The target was a bacterial DUF5655 domain-containing protein.

Target sequence: MKEEKWQEELEHYFQGLRLIEKSQTEAREHFDQFCEFIVEPAVEALEDEFKSHGIKIKYSRQKYSHFHLQINFPGSKVDNFHYLISLPKNSLDLRLILKTSGRKDKKSAVSGEKEGLFLPGIKPEAILKLGKEDIILDIITKLKEFNYTARTSPD

Starting minibinder: RDLKVYRLSPSDFSVEDDDDDFYFLVFYDEEDDSALFIMFDDDNDIIYSFTAEFDDDEAELKDSDGDEVPEEYAEIAEEYTEAFREEVLR

Predicted structure:
């Protein structure tokens, strides 16, 4: 009862800043965990299956921000397919973005570009509960979309 | 849905190199004003990758671990980041 209103507002302001910083830090750490313990195992399992078909898979990470997957097809008219999971800058949770793209050859423009929510039916707090099979299925789904577009595009 | 993906090679932007032994794909995020640069060789194998955060006339570059780009790649990363900003963004 002896606190002034402006002191309460300042305290609430500082509490808010601490909560934002904590949430951003946790989101980055959880994204790193997601990539290491869920996405990488999924990609490695998919790579084992694709190897028997001559399909090459490569991936790379930017810690806390991106997981990039590249798929290359033998004898294809397209160069490669890219599947990029991103954590937006300053994000407070695992509301992730998926970007996909490909090319018809080394010199063509990028084709099949799409951007949207990564697994839009999954809440951010459930991302770390996904199984590798959920990731594999999404990769295959996006790959099938790309292949259809690449084979039917006038370019 | 505003996906911005670009391709950069030595011959496309006059960034000096004797041949095109590599190229970059750049995934640009307009909302964050940042980009992911991935360097590929002739066989489409990944050589290196880094991020750039753009601010006015400068860019902050970070390697895959979020640290400074190592000296080995610093010059090429700075050259291609600047080429991207001047030729594609401006």
């Amino acid at each position: 009862m002896k606190e002034e209103k402006w002191q309460e507002e300042l305290e609430h302001y500082f509490q808010g800043l601490r909560l934002i910083e904590k949430s951003q830090t946790e989101a980055r750490e959880h994204f790193d965990q997601f990539c290491e313990f869920i996405v990488e195992p999924a990609v490695e399992a998919l790579e084992d299956e694709f190897k028997s078909h001559g399909i090459k898979i490569k991936y790379s990470r930017q810690k806390y921000s991106h997981f990039h997957l590249q798929i290359n097809f033998p004898g294809s008219k397209v160069d490669n397919f890219h599947y990029l999971i991103s954590l937006p800058k300053n994000s407070l949770d695992l509301r992730l973005i998926l970007k996909t793209s490909g090319r018809k050859d080394k010199k063509s423009a990028v084709s099949g570009e799409k951007e949207g929510l990564f697994l839009p039916g999954i809440k951010p707090e459930a991302i770390l509960k996904l199984g590798k099979e959920d990731i594999i299925l999404d990769i295959i789904t996006k790959l099938k979309e790309f292949n259809y577009t690449a084979r039917t595009s006038p370019d | 849905r505003d996906l911005k993906v670009y391709r950069l090679s030595p011959s496309d932007f006059s960034v000096e190199d004797d041949d095109d032994d590599f190229y970059f794909l750049v995934f640009y995020d307009e909302e964050d004003d940042s980009a992911l640069f991935i360097m590929f060789d002739d066989d489409n194998d990944i050589i290196y990758s880094f991020t750039a955060e753009f601010d006015d006339d400068e860019a902050e570059l970070k390697d895959s671990d979020g640290d400074e780009v190592p000296e080995e790649y610093a010059e090429i990363a700075e050259e291609y980041t600047e080429a991207f900003r001047e030729e594609v963004l401006r």

All structures and binding effects here were computed, not measured, and may be mistaken.

## Variant 1: Thr51

We began in the binder's fifth strand with Thr51 to Ser, which was predicted to impair binding. Both side chains rested against the target's Gln62, so the contacts left the loss unexplained. Threonine's branched shape may have supported the strand better. The starting design remained our reference, the design to beat.

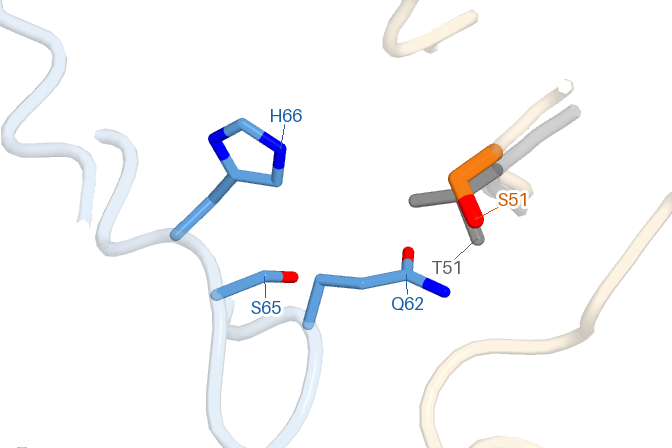
Thr51 to Ser near target Gln62 and His66, with the old side chain gray, the new one orange and target residues blue. These views use one predicted model apiece and draw its polar contacts as dashes; some don't hold up in repeat predictions, and the text doesn't count them.

## Variant 2: Tyr23

Tyr23 to Phe, in the third strand, ranked worse than the reference. The ring still lay against the target's Arg103 and also reached Lys106, but removing the hydroxyl broke a hydrogen bond to Arg103, a plausible source of the loss.

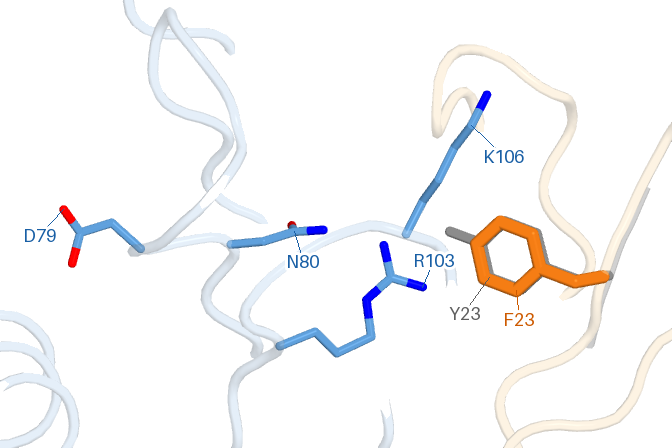
Tyr23 to Phe, with target Arg103 and Lys106.

## Variant 3: Asp12

In the second strand, Asp12 to Glu brought a large predicted gain. Aspartate had made no lasting contact. Glutamate formed a salt bridge with the target's Arg103, hydrogen-bonded to Ser101 and touched Val110, suggesting that one extra carbon put the charge within reach.

The binder also shifted: its Ser9 and Ser11 hydrogen-bonded to target Glu113, and its Glu16 paired with target Lys107, while some N-terminal packing disappeared. This variant became the reference.

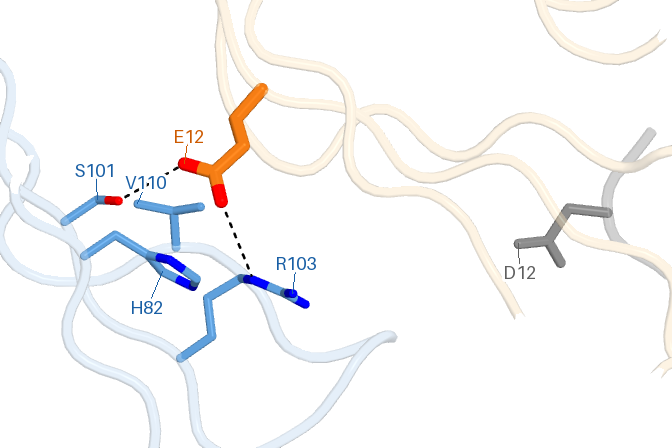
Asp12 to Glu near target Ser101, Arg103 and Val110, with the old binder superimposed on the new pose.

## Variant 4: Thr51 again

On the new reference, Thr51 to Ser ranked far worse. Serine still met the target's Gln62, but the binder moved, losing its hydrogen bonds to target Ser101 and Glu113. The missing methyl group may have mattered through the positioning of the whole sheet.

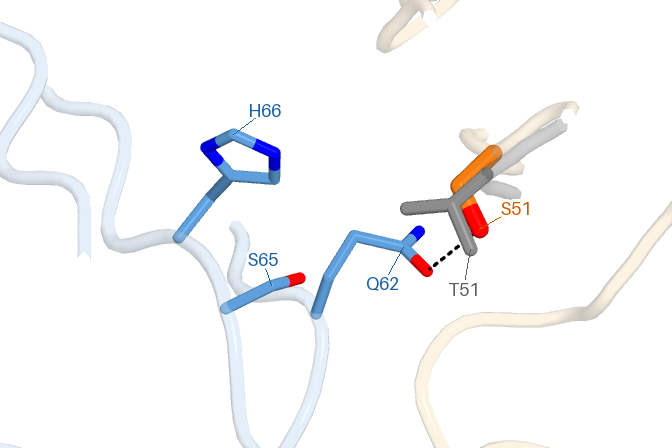
Thr51 to Ser, with target Gln62, Ser65 and His66.

## Variant 5: Phe27 and Asp32

Phe27 to Ile in the third strand, together with Asp32 to Asn in a loop, gave much lower predicted affinity. The phenylalanine had covered the target's His68, His82 and Leu84, and the aspartate had bonded to the backbone of target Lys89. The variant could not be placed reliably, and losing either the ring or the charge could have been responsible.

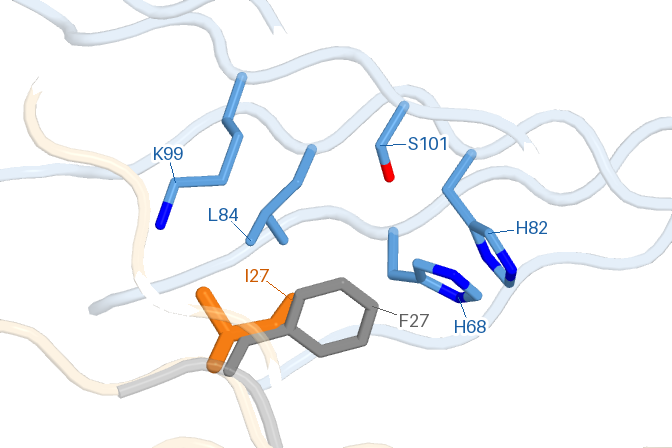
Phe27 to Ile, overlaid on the earlier pose, near target His68, His82 and Leu84.

## Variant 6: Asp45

The loop mutation Asp45 to Val was predicted to impair binding severely. A salt bridge to the target's Lys58 vanished, and the uncharged valine found no stable partner. The binder shifted and lost its hydrogen bonds to target Ser101 and Glu113, so the bridge may have anchored the pose.

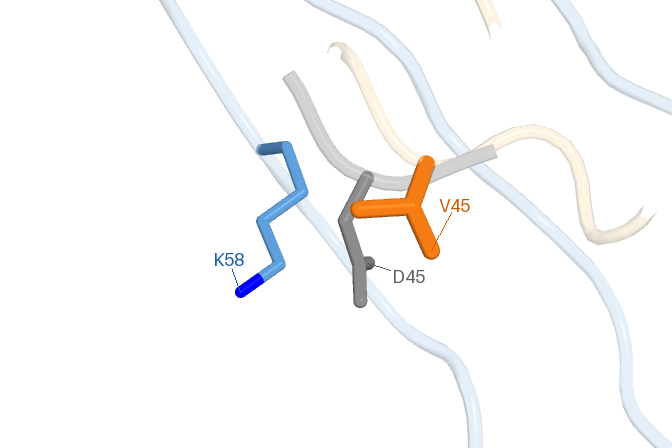
Asp45 to Val beside target Lys58.

## Variant 7: Asp18 and Phe40

Combining Asp18 to Ala in a loop with Phe40 to Trp in the fourth strand produced a large predicted loss. Asp18 had only grazed the target's Lys107, while Phe40 had leaned on target Gln70. No dependable pose emerged. Added bulk or lost charge might explain this, but the two were not separated.

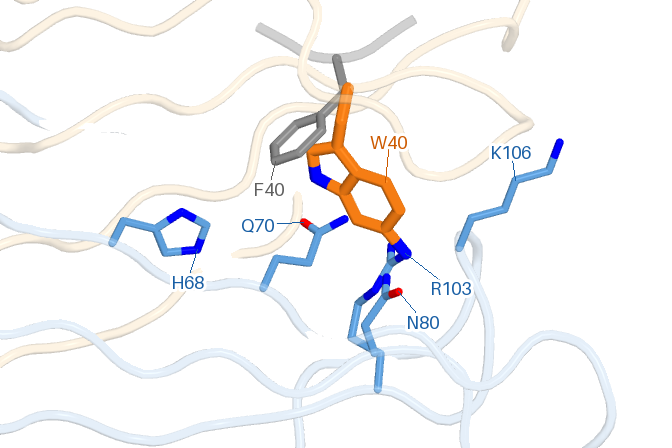
Phe40 to Trp, with target His68, Gln70 and Arg103.

## Variant 8: Asp32

Predicted affinity was far lower with the loop mutation Asp32 to Tyr. The ring settled against the target's Pro88 and Lys89, but the hydrogen bond to the Lys89 backbone was gone, as was the bridge from binder Glu16 to target Lys107. Extra packing apparently could not replace these polar contacts.

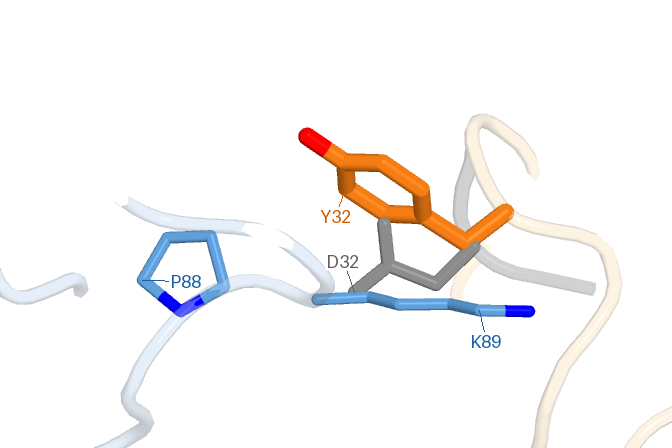
Asp32 to Tyr beside target Pro88 and Lys89.

## Variant 9: Phe40

Phe40 to Tyr, in the fourth strand, was predicted to improve binding. Tyrosine kept the ring against the target's Gln70 and added a hydrogen bond to it. That seemed to outweigh losing the bond between Gln70 and the backbone of binder Asn44. Tyr40 joined Glu12 in the reference.

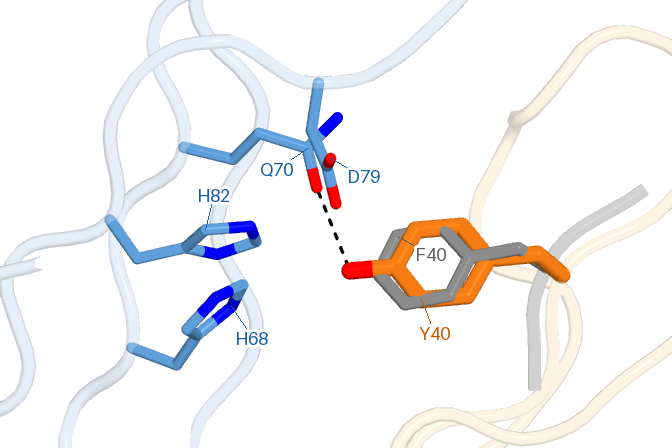
Phe40 to Tyr, with target His68, Gln70 and His82.

## Variant 10: Ser11 and Leu36

Ser11 to Asn in a loop, paired with Leu36 to Gln in the fourth strand, ranked far worse. Serine had hydrogen-bonded to the target's Lys99 and Glu113, and leucine had nestled against target Gln62 and His66. The variant's placement was uncertain, and neither mutation could be blamed alone.

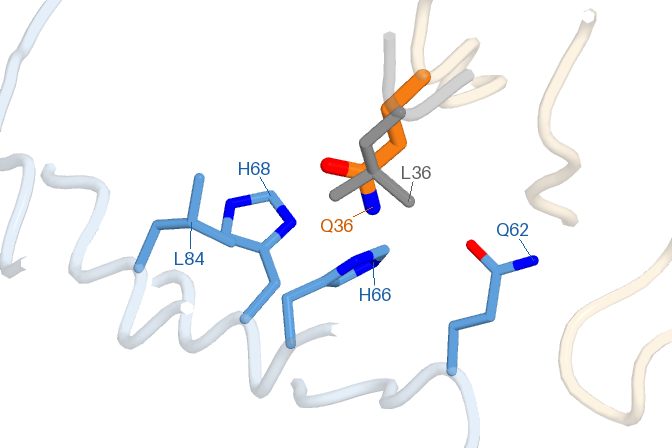
Leu36 to Gln near target Gln62 and His66.

## Variant 11: Ser11 and Ser49

A predicted loss followed Ser11 to Thr in the loop and Ser49 to Val in the fifth strand. Threonine preserved the bonds to the target's Lys99 and Glu113. Ser49 had hydrogen-bonded to target Gln62 through both backbone and side chain, whereas valine merely brushed it. That made valine the likelier cause, though it was not tested alone.

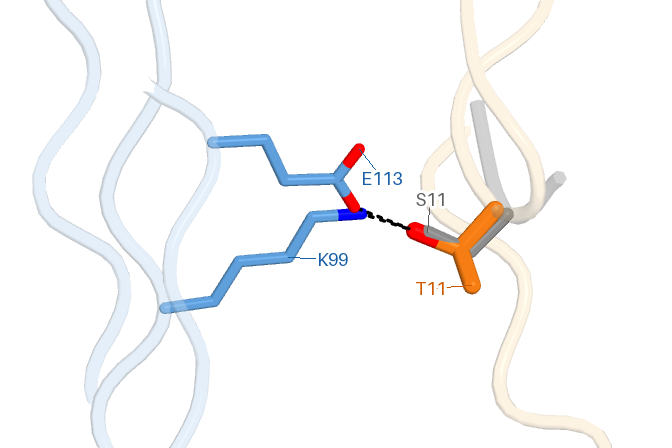
Ser11 to Thr beside target Lys99 and Glu113.

## Variant 12: Leu25

Leu25 to Gln, in the third strand, left predicted affinity essentially unchanged. Glutamine lay along the target's Arg103, as leucine had, and added a hydrogen bond to it. Perhaps that bond only repaid the cost of taking the amide out of water. The reference kept leucine.

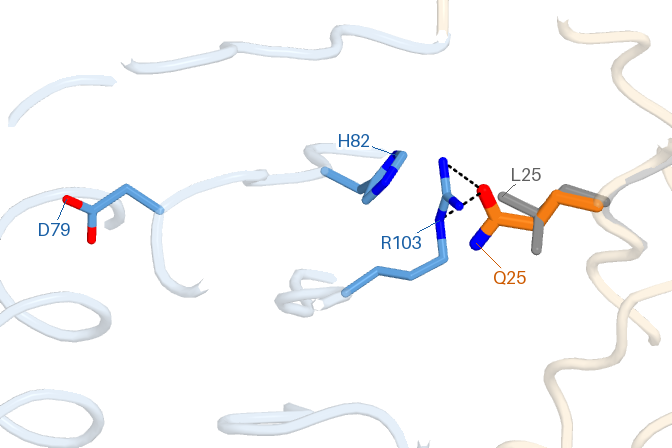
Leu25 to Gln, with target His82 and Arg103.

## Variant 13: Ile38

With Ile38 to Gln in the fourth strand, predicted affinity was lower. Glutamine retained the packing against the target's His68 and added hydrogen bonds to it and to Ser60. However, binder Phe27 lost target His68, binder Ile46 lost target Ser60, and binder Ser49 lost its backbone bond to target Gln62. The new bonds may have come at their neighbors' expense.

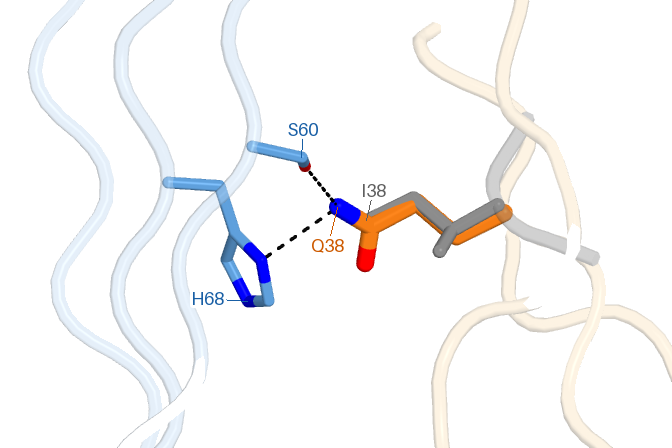
Ile38 to Gln beside target Ser60 and His68.

## Variant 14: Leu36

In the same strand, Leu36 to Asp caused a large predicted loss. Leucine had fitted against the target's Gln62 and His66, while aspartate gave no trustworthy pose. A short, charged side chain probably suited this packing site poorly, despite the target's many basic residues.

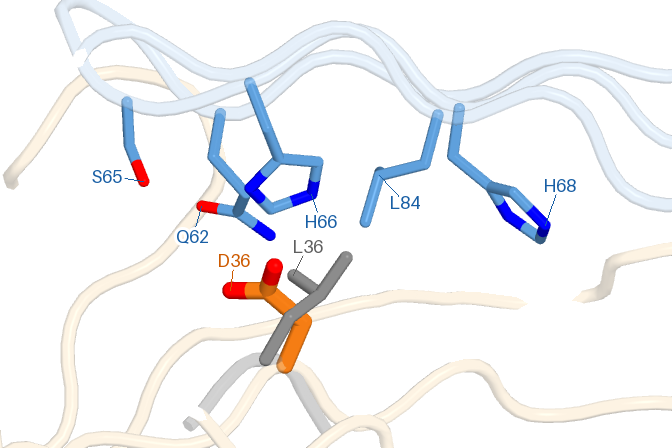
Leu36 to Asp near target Gln62, His66 and Leu84.

## Variant 15: Glu12

Glu12 to Asn, in the second strand, ranked far worse. In the current reference, glutamate bridged to the target's Lys99, bonded to Ser101 and touched Val110, despite the like charge of target Glu113 nearby. Asparagine held none of these contacts, and the binder shifted. Since aspartate had also lacked a steady partner here, reach appeared to matter, and charge alone seemed insufficient.

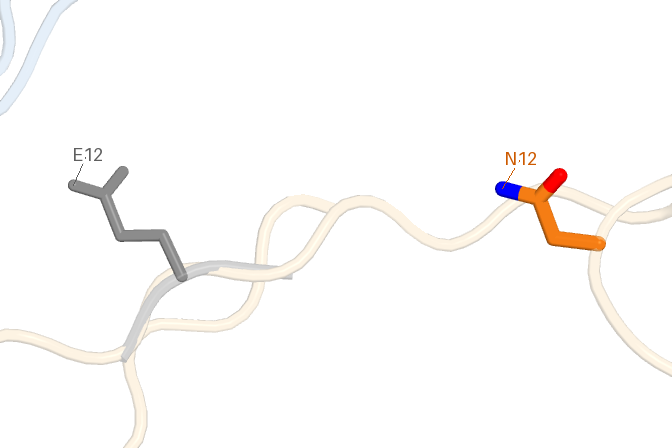
Glu12 to Asn, with the old binder superimposed on the new pose and no target residue near enough to draw.

## Variant 16: Asn44 and Glu53

Asn44 to Asp in a loop and Glu53 to Asp in the fifth strand together ranked better. Asp44 kept a backbone bond to the target's Lys58 and traded a hydrogen bond to the backbone of target Lys77 for a salt bridge with Lys106. Glu53 had scarcely met target Lys89, whereas Asp53 formed a salt bridge with it, as did binder Asp55. Better charge pairing probably helped, though neither mutation could be credited alone. Both entered the reference.

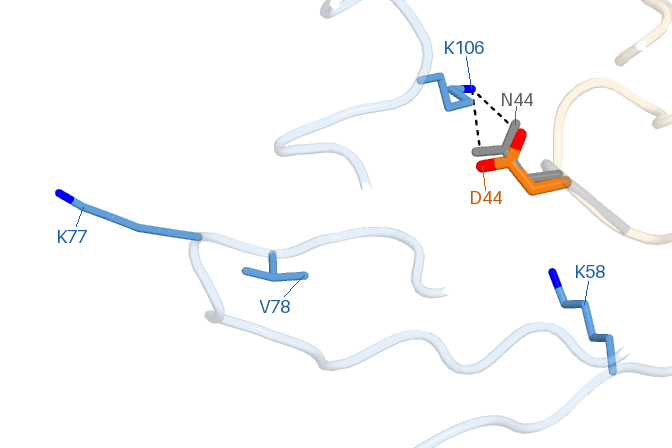
Asn44 to Asp, with target Lys58, Lys77 and Lys106.

## What the predictions favored

The best design carried Asp12 to Glu, Phe40 to Tyr, Asn44 to Asp and Glu53 to Asp, and its predicted affinity was far higher than at the start.

Final sequence: RDLKVYRLSPSEFSVEDDDDDFYFLVFYDEEDDSALFIMYDDDDDIIYSFTADFDDDEAELKDSDGDEVPEEYAEIAEEYTEAFREEVLR

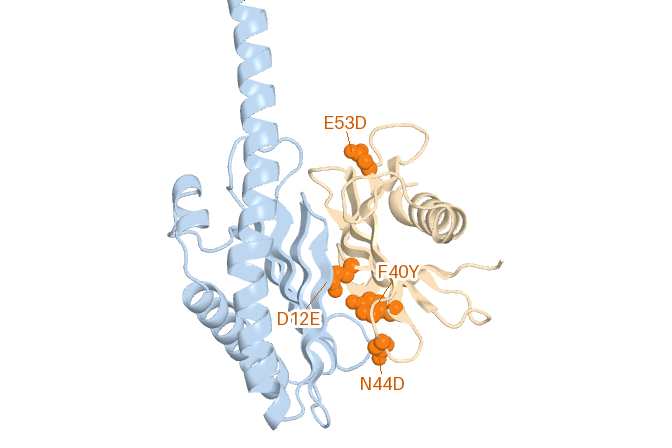
The final complex, with the target pale blue, the binder pale orange and the mutated side chains as orange spheres.

The predictions favored a binder with acidic side chains placed to meet this target's lysines and hydrogen-bond donors: the longer glutamate at position 12, aspartate at 32 and 45, and aspartates at 44 and 53, tested only as a pair. Across the sheet, they favored nonpolar Leu36 and Ile38 against the target's histidines, where Phe27 also sat, and tyrosine over phenylalanine at 23 and 40. Binder Ser49 and Thr51 met target Gln62, while binder Ser9 and Ser11 offered small hydroxyl-bearing side chains to target Glu113.

The predictions argued against shortening Glu12, trimming Thr51 to serine, replacing the contacting loop aspartates with hydrophobic residues, or making positions 36 and 38 polar, even when that added hydrogen bonds.